# A nanobody meets a DUF47 helix

The target is a DUF47 family protein from Actinomycetota, possibly a single domain of the full protein. Its binding site is mostly helical, with a patch of methionine, phenylalanine and alanine flanked by charged side chains and the N-terminal loop.

Target sequence: MGIRDFIHFLEEHQDRLKRSQSLSDEEREETLREAETMVGMADAAIRELESVIVNRRLNLPEEHAVRFAQDVFLYLREEEEKIKEALREPAPRDAAEGPL

Starting nanobody (VHH): QVQLQESGGGLVQAGGSLRLSCAASGSISDVSFSTWYRQAPGKQREWVATMLRDGFKFYASSVEGRFTLSRDNAKNTVYLQMNSLKPEDTAVYYCNLKKDGRSYWGQGTQVTVSS

In silico complex, binder last:
């Protein structure tokens, strides 16, 4: 499932955000791409867990565990969206465009 | 240091299929994430799909059920099988591999889906 990997990347992104004035343009773009990927995976996990809730017969402990896991992915998703928003360029300029 | 080469793009009619390949110059058995992105002209880059080291796969909702990730460790290659293609899938597709804390990118392969 990889929740530990999600948390590790989120912590790394938060650390980079604390040093945002010292990030290179390439590091900034890479962090934005990584955050976008983490949001996508969290969204997919939330959809899969919603499908389990809707389509499977669950006992009470199972339903609580699935709902808890869903809430964890929602939190991780929200935190990565904050990373993306915080790293957006504040003012328009003729910036050099990277390969992606 | 790993070099990546995407291939398998081209022109296809709607409803058709293509398989994209991302061939690496070294072993991919220890790659943490294998990710495909796409970018259509004039649009923001879009996440498509990611496969974790252990083989779990995640797909964007726009491609789920139509696209399938796989890998062949013996050939050091990651694949994206694209079925039921739509004109909206038209884009340059990019492969990204994360290995040893570093990201490696290919140069992209064009996919064009005509109606």
């Amino acid at each position: 499932m990889g929740i530990r990997d999600f948390i590790h990347f989120l912590e790394e992104h938060q650390d980079r955000l604390k040093r945002s004035q010292s990030l290179s343009d390439e590091e900034r773009e890479e962090t934005l791409r990584e955050a976008e990927t983490m949001v996508g995976m969290a969204d997919a996990a939330i959809r899969e867990l919603e499908s389990v809730i809707v389509n499977r017969r669950l006992n009470l402990p199972e339903e609580h565990a699935v709902r808890f896991a869903q809430d964890v992915f929602l939190y991780l998703r929200e935190e990565e969206e904050k990373i993306k928003e915080a790293l957006r360029e504040p003012a328009p300029r003729d910036a050099a465009e990277g390969p992606l | 240091q790993v070099q990546l080469q995407e291939s398998g793009g081209g022109l296809v009619q709607a409803g058709g299929s293509l398989r994209l390949s991302c061939a690496a110059s070294g072993s991919i058995s220890d790659v943490s994430f294998s990710t495909w992105y796409r970018q259509a002209p004039g649009k923001q880059r879009e996440w498509v799909a990611t496969m974790l080291r252990d083989g779990f796969k995640f797909y964007a909702s726009s491609v789920e059920g139509r696209f399938t990730l796989s890998r062949d460790n013996a050939k050091n290659t990651v694949y994206l099988q694209m079925n039921s293609l739509k004109p909206e899938d038209t884009a340059v597709y990019y492969c990204n591999l994360k290995k040893d804390g570093r990201s490696y990118w290919g140069q992209g392969t064009q996919v064009t889906v005509s109606s």

Every structure and every effect on binding described here comes from calculation rather than experiment. Residues are numbered sequentially along each chain, not by an antibody scheme. Each mutant is made from, and compared with, the current lead, meaning the best design so far.

## CDR3 and the charged edge

The first mutant combines K98L and G101F in CDR3, and its predicted binding is far weaker than the starting design's. The binder's Lys98 lies against target Phe9 and forms a salt bridge with target Glu34, while Gly101 has no steady partner. Leucine cannot keep that charge pair, which may matter, but the mutant has no reliable modelled placement to inspect.

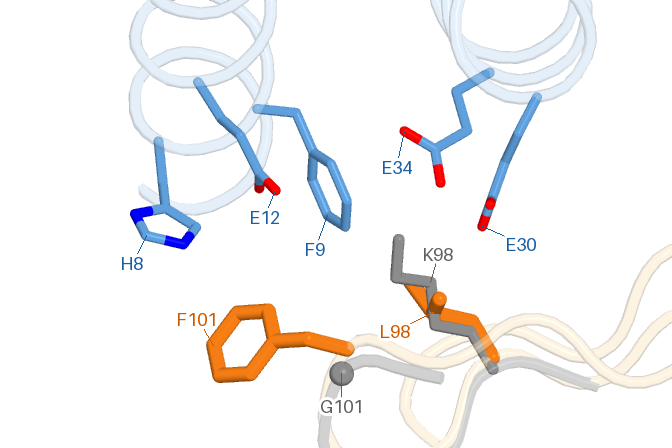
K98L and G101F laid onto the earlier pose near target Phe9, Glu12 and Glu34, with old side chains gray, new ones orange and target residues blue. Throughout, dashed lines are the polar contacts of just the one model drawn; the text follows the consensus of the predictions, so the two can differ.

## CDR2 and the target's N-terminus

F58Y, alone in CDR2, outperforms the starting design in silico by a wide margin and becomes the current lead. The binder's Phe58 rests on target Met41 and Ala44. Tyrosine keeps both contacts, adds target Ala45 and hydrogen bonds to the backbone of target Met1. Its hydroxyl probably anchors a ring that already suits this nonpolar surface.

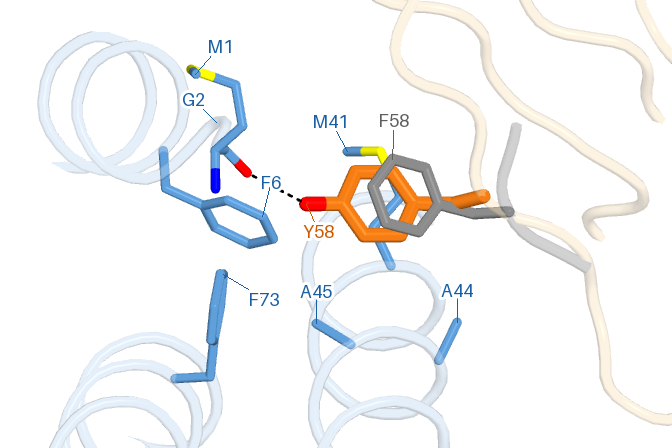
F58Y among target Met1, Met41, Ala44 and Ala45.

Pairing D54N with the reversal Y58F is strongly disfavored by the calculation. The binder's Asp54 only grazes target Met1, whereas Tyr58 hydrogen bonds to it, and the mutant finds no convincing pose. Losing the hydroxyl is a likely cost, although removing the charge at position 54 may contribute.

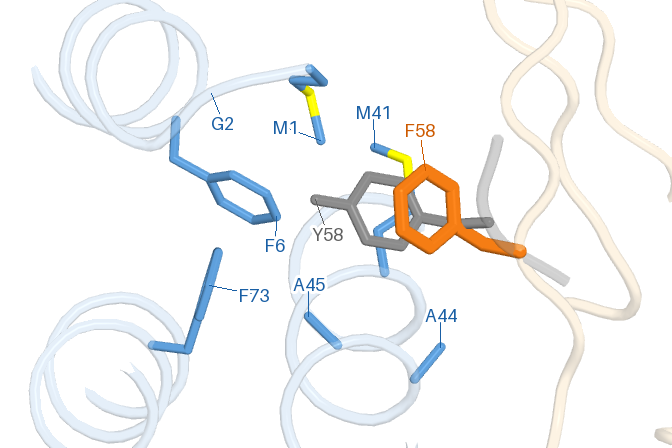
Y58F beside target Met1, Met41, Ala44 and Ala45.

With D54F and G101N, predicted binding is much weaker. Binder position 54 loses its light contact with target Met1, and position 101 goes from brushing target Glu12 to brushing His8. Such marginal contacts do not explain so large a drop.

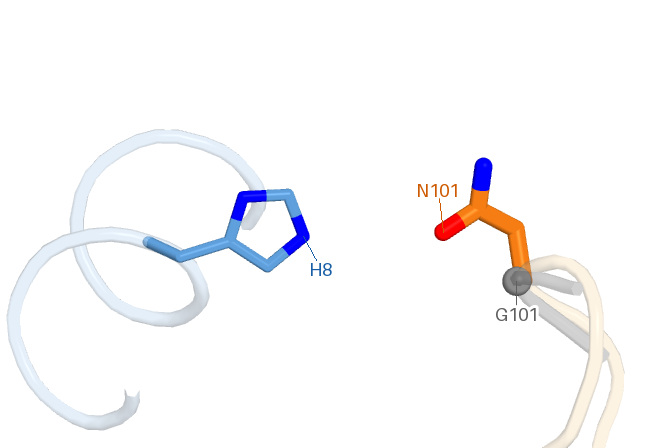
G101N near target His8.

The calculation favors F56Y with G101E, and both changes join the current lead. The binder's Tyr56 keeps the ring contact with target Met1 and adds a hydrogen bond to target Glu48. Its Glu101 sits near target Glu12, a potentially repulsive pairing. The tyrosine therefore looks the likelier source of the gain, but neither change is tested alone.

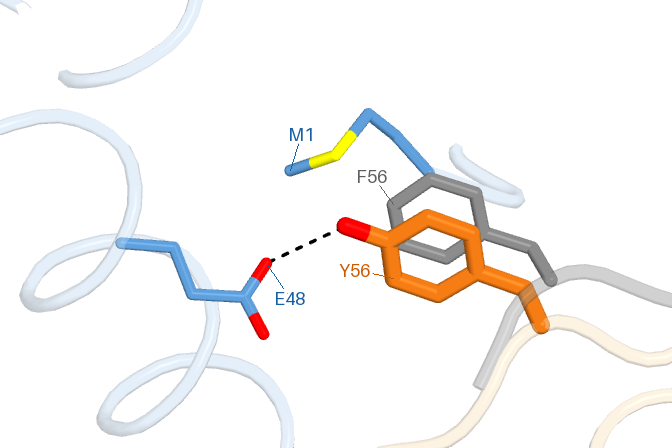
F56Y with target Met1 and Glu48.

## Across the helical face

Next come L52I and K98N, which underperform heavily in silico. Binder position 52 only skims the target with either side chain. Lys98, however, packs against the target's Phe9 and Glu34 and pairs its charge with both Glu12 and Glu34, while asparagine offers just a hydrogen bond to Glu34. Despite some new packing elsewhere, this acidic area seems to prefer a long, positive side chain.

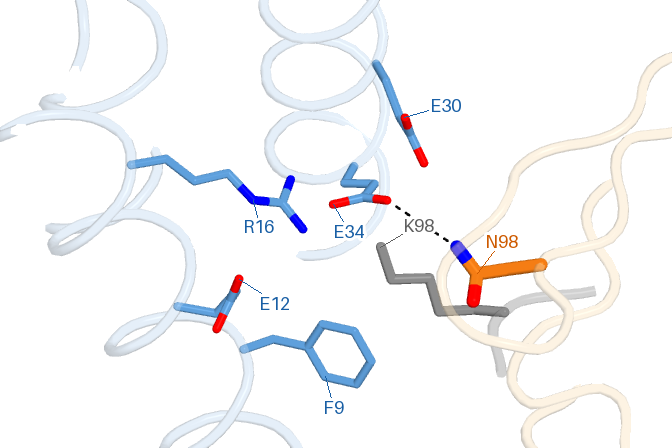
K98N among target Phe9, Glu12, Arg16 and Glu34.

A mutant carrying Y56S and E101G has far weaker predicted binding. The nanobody adopts a different pose, in which neither new residue holds a steady contact. Serine has a hydroxyl but is probably too short to replace tyrosine against target Met1 and Glu48. Any relief from removing the negative charge near target Glu12 fails to compensate.

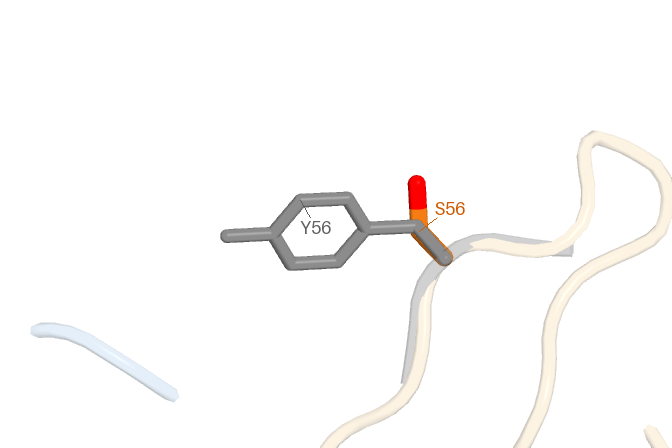
Y56S with the old binder laid onto the new pose and no target residue close enough to draw.

On its own, T35K in CDR1 is strongly disfavored by the calculation. The binder's Thr35 sits at the fringe of target Thr37. With lysine, the nanobody shifts and forms a salt bridge to target Asp71, outside the original site. The long, charged side chain may not fit the original interface, and a new salt bridge need not repay the cost of moving.

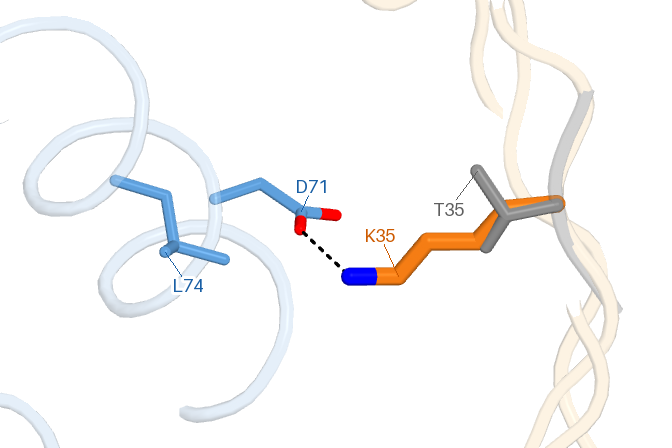
T35K near target Asp71 and Leu74, with the old binder laid onto the new pose.

## The patch around target Met41 and Ala44

Y58M together with E101L makes predicted binding much weaker. In the current lead, Tyr58 touches the target's Phe6, Met41, Ala44 and Ala45 while bonding to the Met1 backbone, and Glu101 lies near target Glu12. The mutant cannot be placed reliably. Methionine is hydrophobic, but plausibly lacks the flat shape and polar tip that suit this patch.

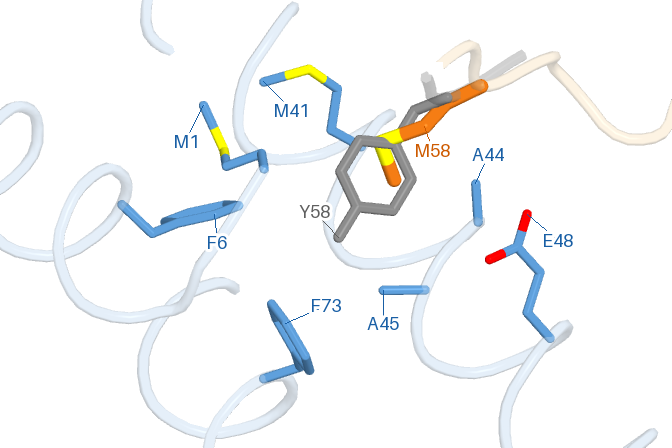
Y58M with target Met1, Phe6, Met41, Ala44 and Ala45.

Restoring two starting residues, through Y58F and E101G, greatly underperforms the current lead in silico. The binder's Phe58 rests on target Met1, Met41 and Ala44 without the backbone hydrogen bond, and Gly101 just grazes target Glu30. Some neighbors gain contacts, but binder Tyr56 loses its packing against target Met1, as does Lys98 against target Phe9. Although two changes are involved, the result agrees with the earlier preference for tyrosine.

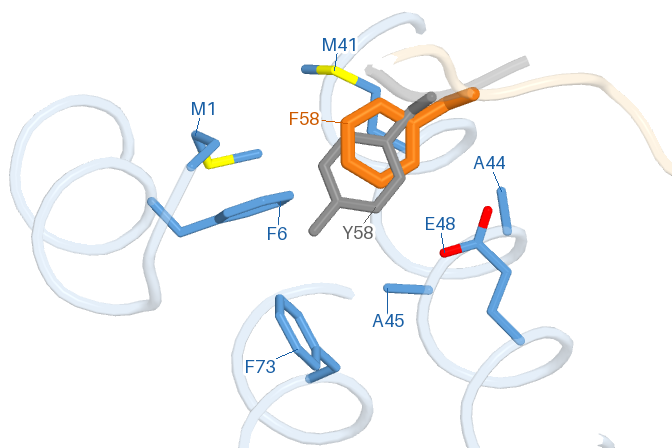
Y58F against target Met1, Phe6, Met41 and Ala44.

The single change Y58I is heavily disfavored by the calculation. Isoleucine replaces the broad ring with a shorter, branched side chain that cannot hydrogen bond to target Met1, and no dependable pose emerges. Because this change stands alone, it is good evidence that hydrophobicity is not enough here.

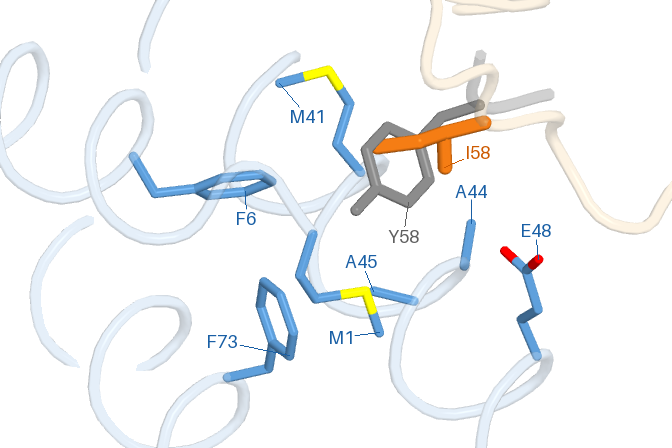
Y58I beside target Met1, Phe6, Met41, Ala44 and Ala45.

When Y58I is combined with E101R, predicted binding is again far weaker than the current lead's. Arginine could in principle attract target Glu12 where glutamate would repel it. The pose remains uncertain, though, so the charge swap shows no sign of making up for the missing tyrosine.

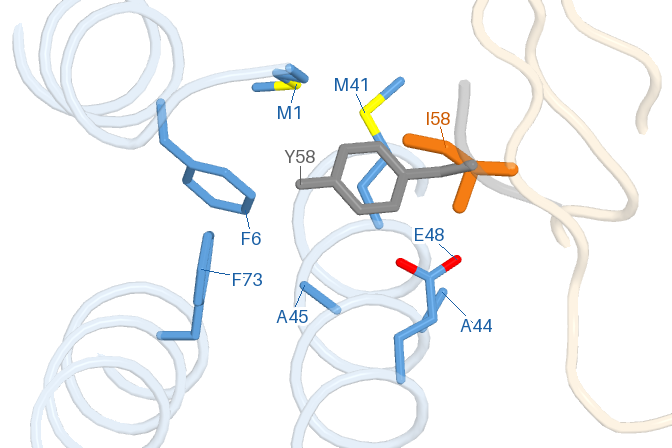
Y58I in the double mutant, with target Met1, Phe6, Met41 and Ala44.

## CDR1 and its neighbors

S32K with S103N outperforms the current lead in silico, and both changes are carried forward. The binder's Ser32 has no steady contact, while Lys32 lightly touches target His8 and Phe9. Asn103 keeps serine's hydrogen bonds to target Glu30 and Glu34 and adds one to Arg33, though binder Lys98 loses its salt bridge to target Glu12. An amide both donates and accepts hydrogen bonds, which may suit these mixed charges, but the two changes' contributions cannot be separated.

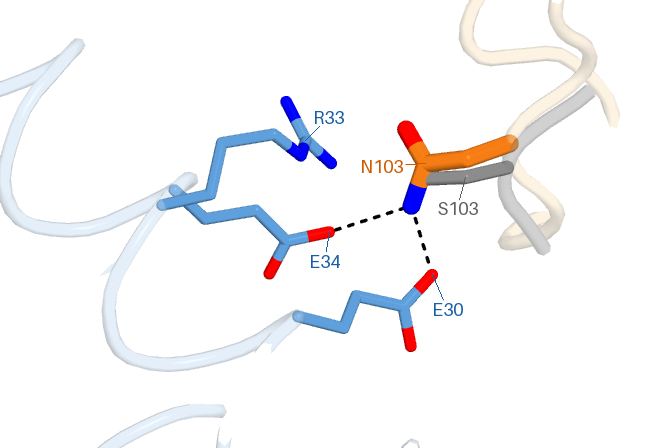
S103N with target Glu30, Arg33 and Glu34.

Predicted binding is weaker with K32T and T35S. The binder's Thr32 settles against target Phe9 more closely than lysine does, and position 35 still only brushes target Thr37. Nearby, binder Phe33 gains target Thr37 but loses Asp5, Met38 and Met41. That lost packing may outweigh the new contacts.

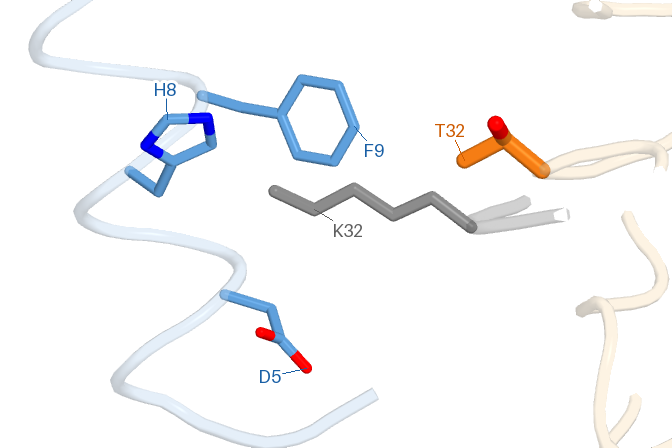
K32T near target Asp5, His8 and Phe9.

The calculation strongly disfavors F33N with N103D. The binder's Phe33 normally spans target Asp5, Phe9, Met38 and Met41, a largely nonpolar surface that asparagine would cover poorly. Aspartate at 103 would also put negative charge beside target Glu30 and Glu34. Either could be responsible, and there is no trustworthy pose to distinguish them.

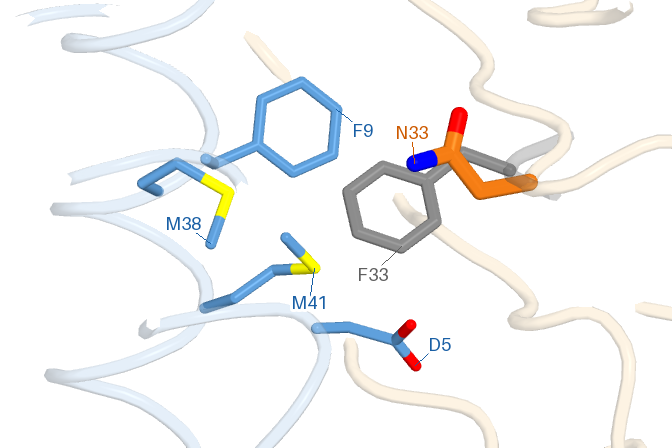
F33N laid onto the earlier pose, with target Asp5, Phe9, Met38 and Met41.

F33L and T50E together underperform by a wide margin in silico. The binder's Phe33 and Thr50 both lean on target Met41, and the mutant has no well-defined placement. Leucine offers less surface than the ring, and glutamate would bring a charge against methionine, so both are plausible costs.

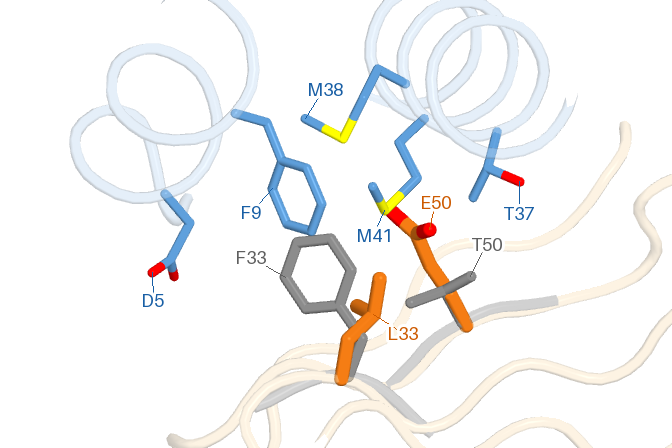
F33L and T50E laid onto the earlier pose, with target Phe9, Thr37, Met38 and Met41.

## The whole interface

The best design overall carries S32K, F56Y, F58Y, G101E and S103N, and its predicted binding is far stronger than the starting nanobody's, with a confidently modelled interface.

Final sequence: QVQLQESGGGLVQAGGSLRLSCAASGSISDVKFSTWYRQAPGKQREWVATMLRDGYKYYASSVEGRFTLSRDNAKNTVYLQMNSLKPEDTAVYYCNLKKDERNYWGQGTQVTVSS

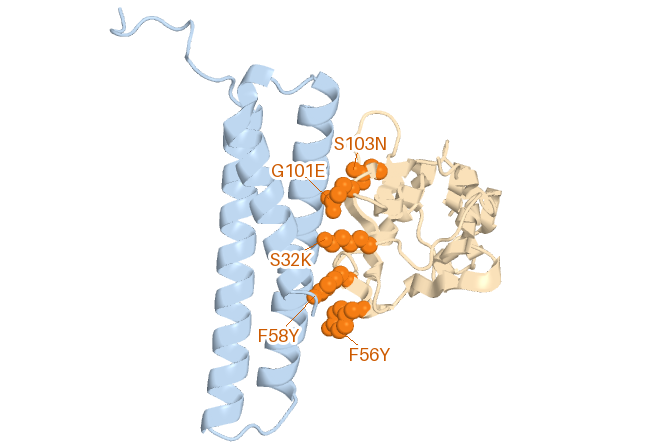
The final complex, with the target pale blue, the binder pale orange and side chains that differ from the start as orange spheres.

The predictions favor aromatic cover over the patch around target Met41, supplied by binder Phe33, Trp47 and Tyr58. The clearest preference is tyrosine at 58, which combines ring packing with a hydrogen bond to the target's N-terminal backbone. Tyr56 appears to work similarly against target Met1 and Glu48, though its evidence comes from paired changes.

At the charged edge, the favored designs have a long, positive Lys98 by target Glu34 and a neutral hydrogen bonder at binder position 103. The binder's framework adds modelled contacts that no mutant tests, including Tyr37 and Trp105 against target Arg33, and salt bridges from Arg45 and Glu64 to target Glu36 and Arg47, respectively.

The predictions argue against replacing binder Tyr58 or putting lysine at 35. Less directly, they warn against removing the rings at 33 and 56, replacing Asp54 or Lys98, and adding acids at 50 or 103. Overall, they favor keeping the existing packing and adding hydrogen bonds at its borders.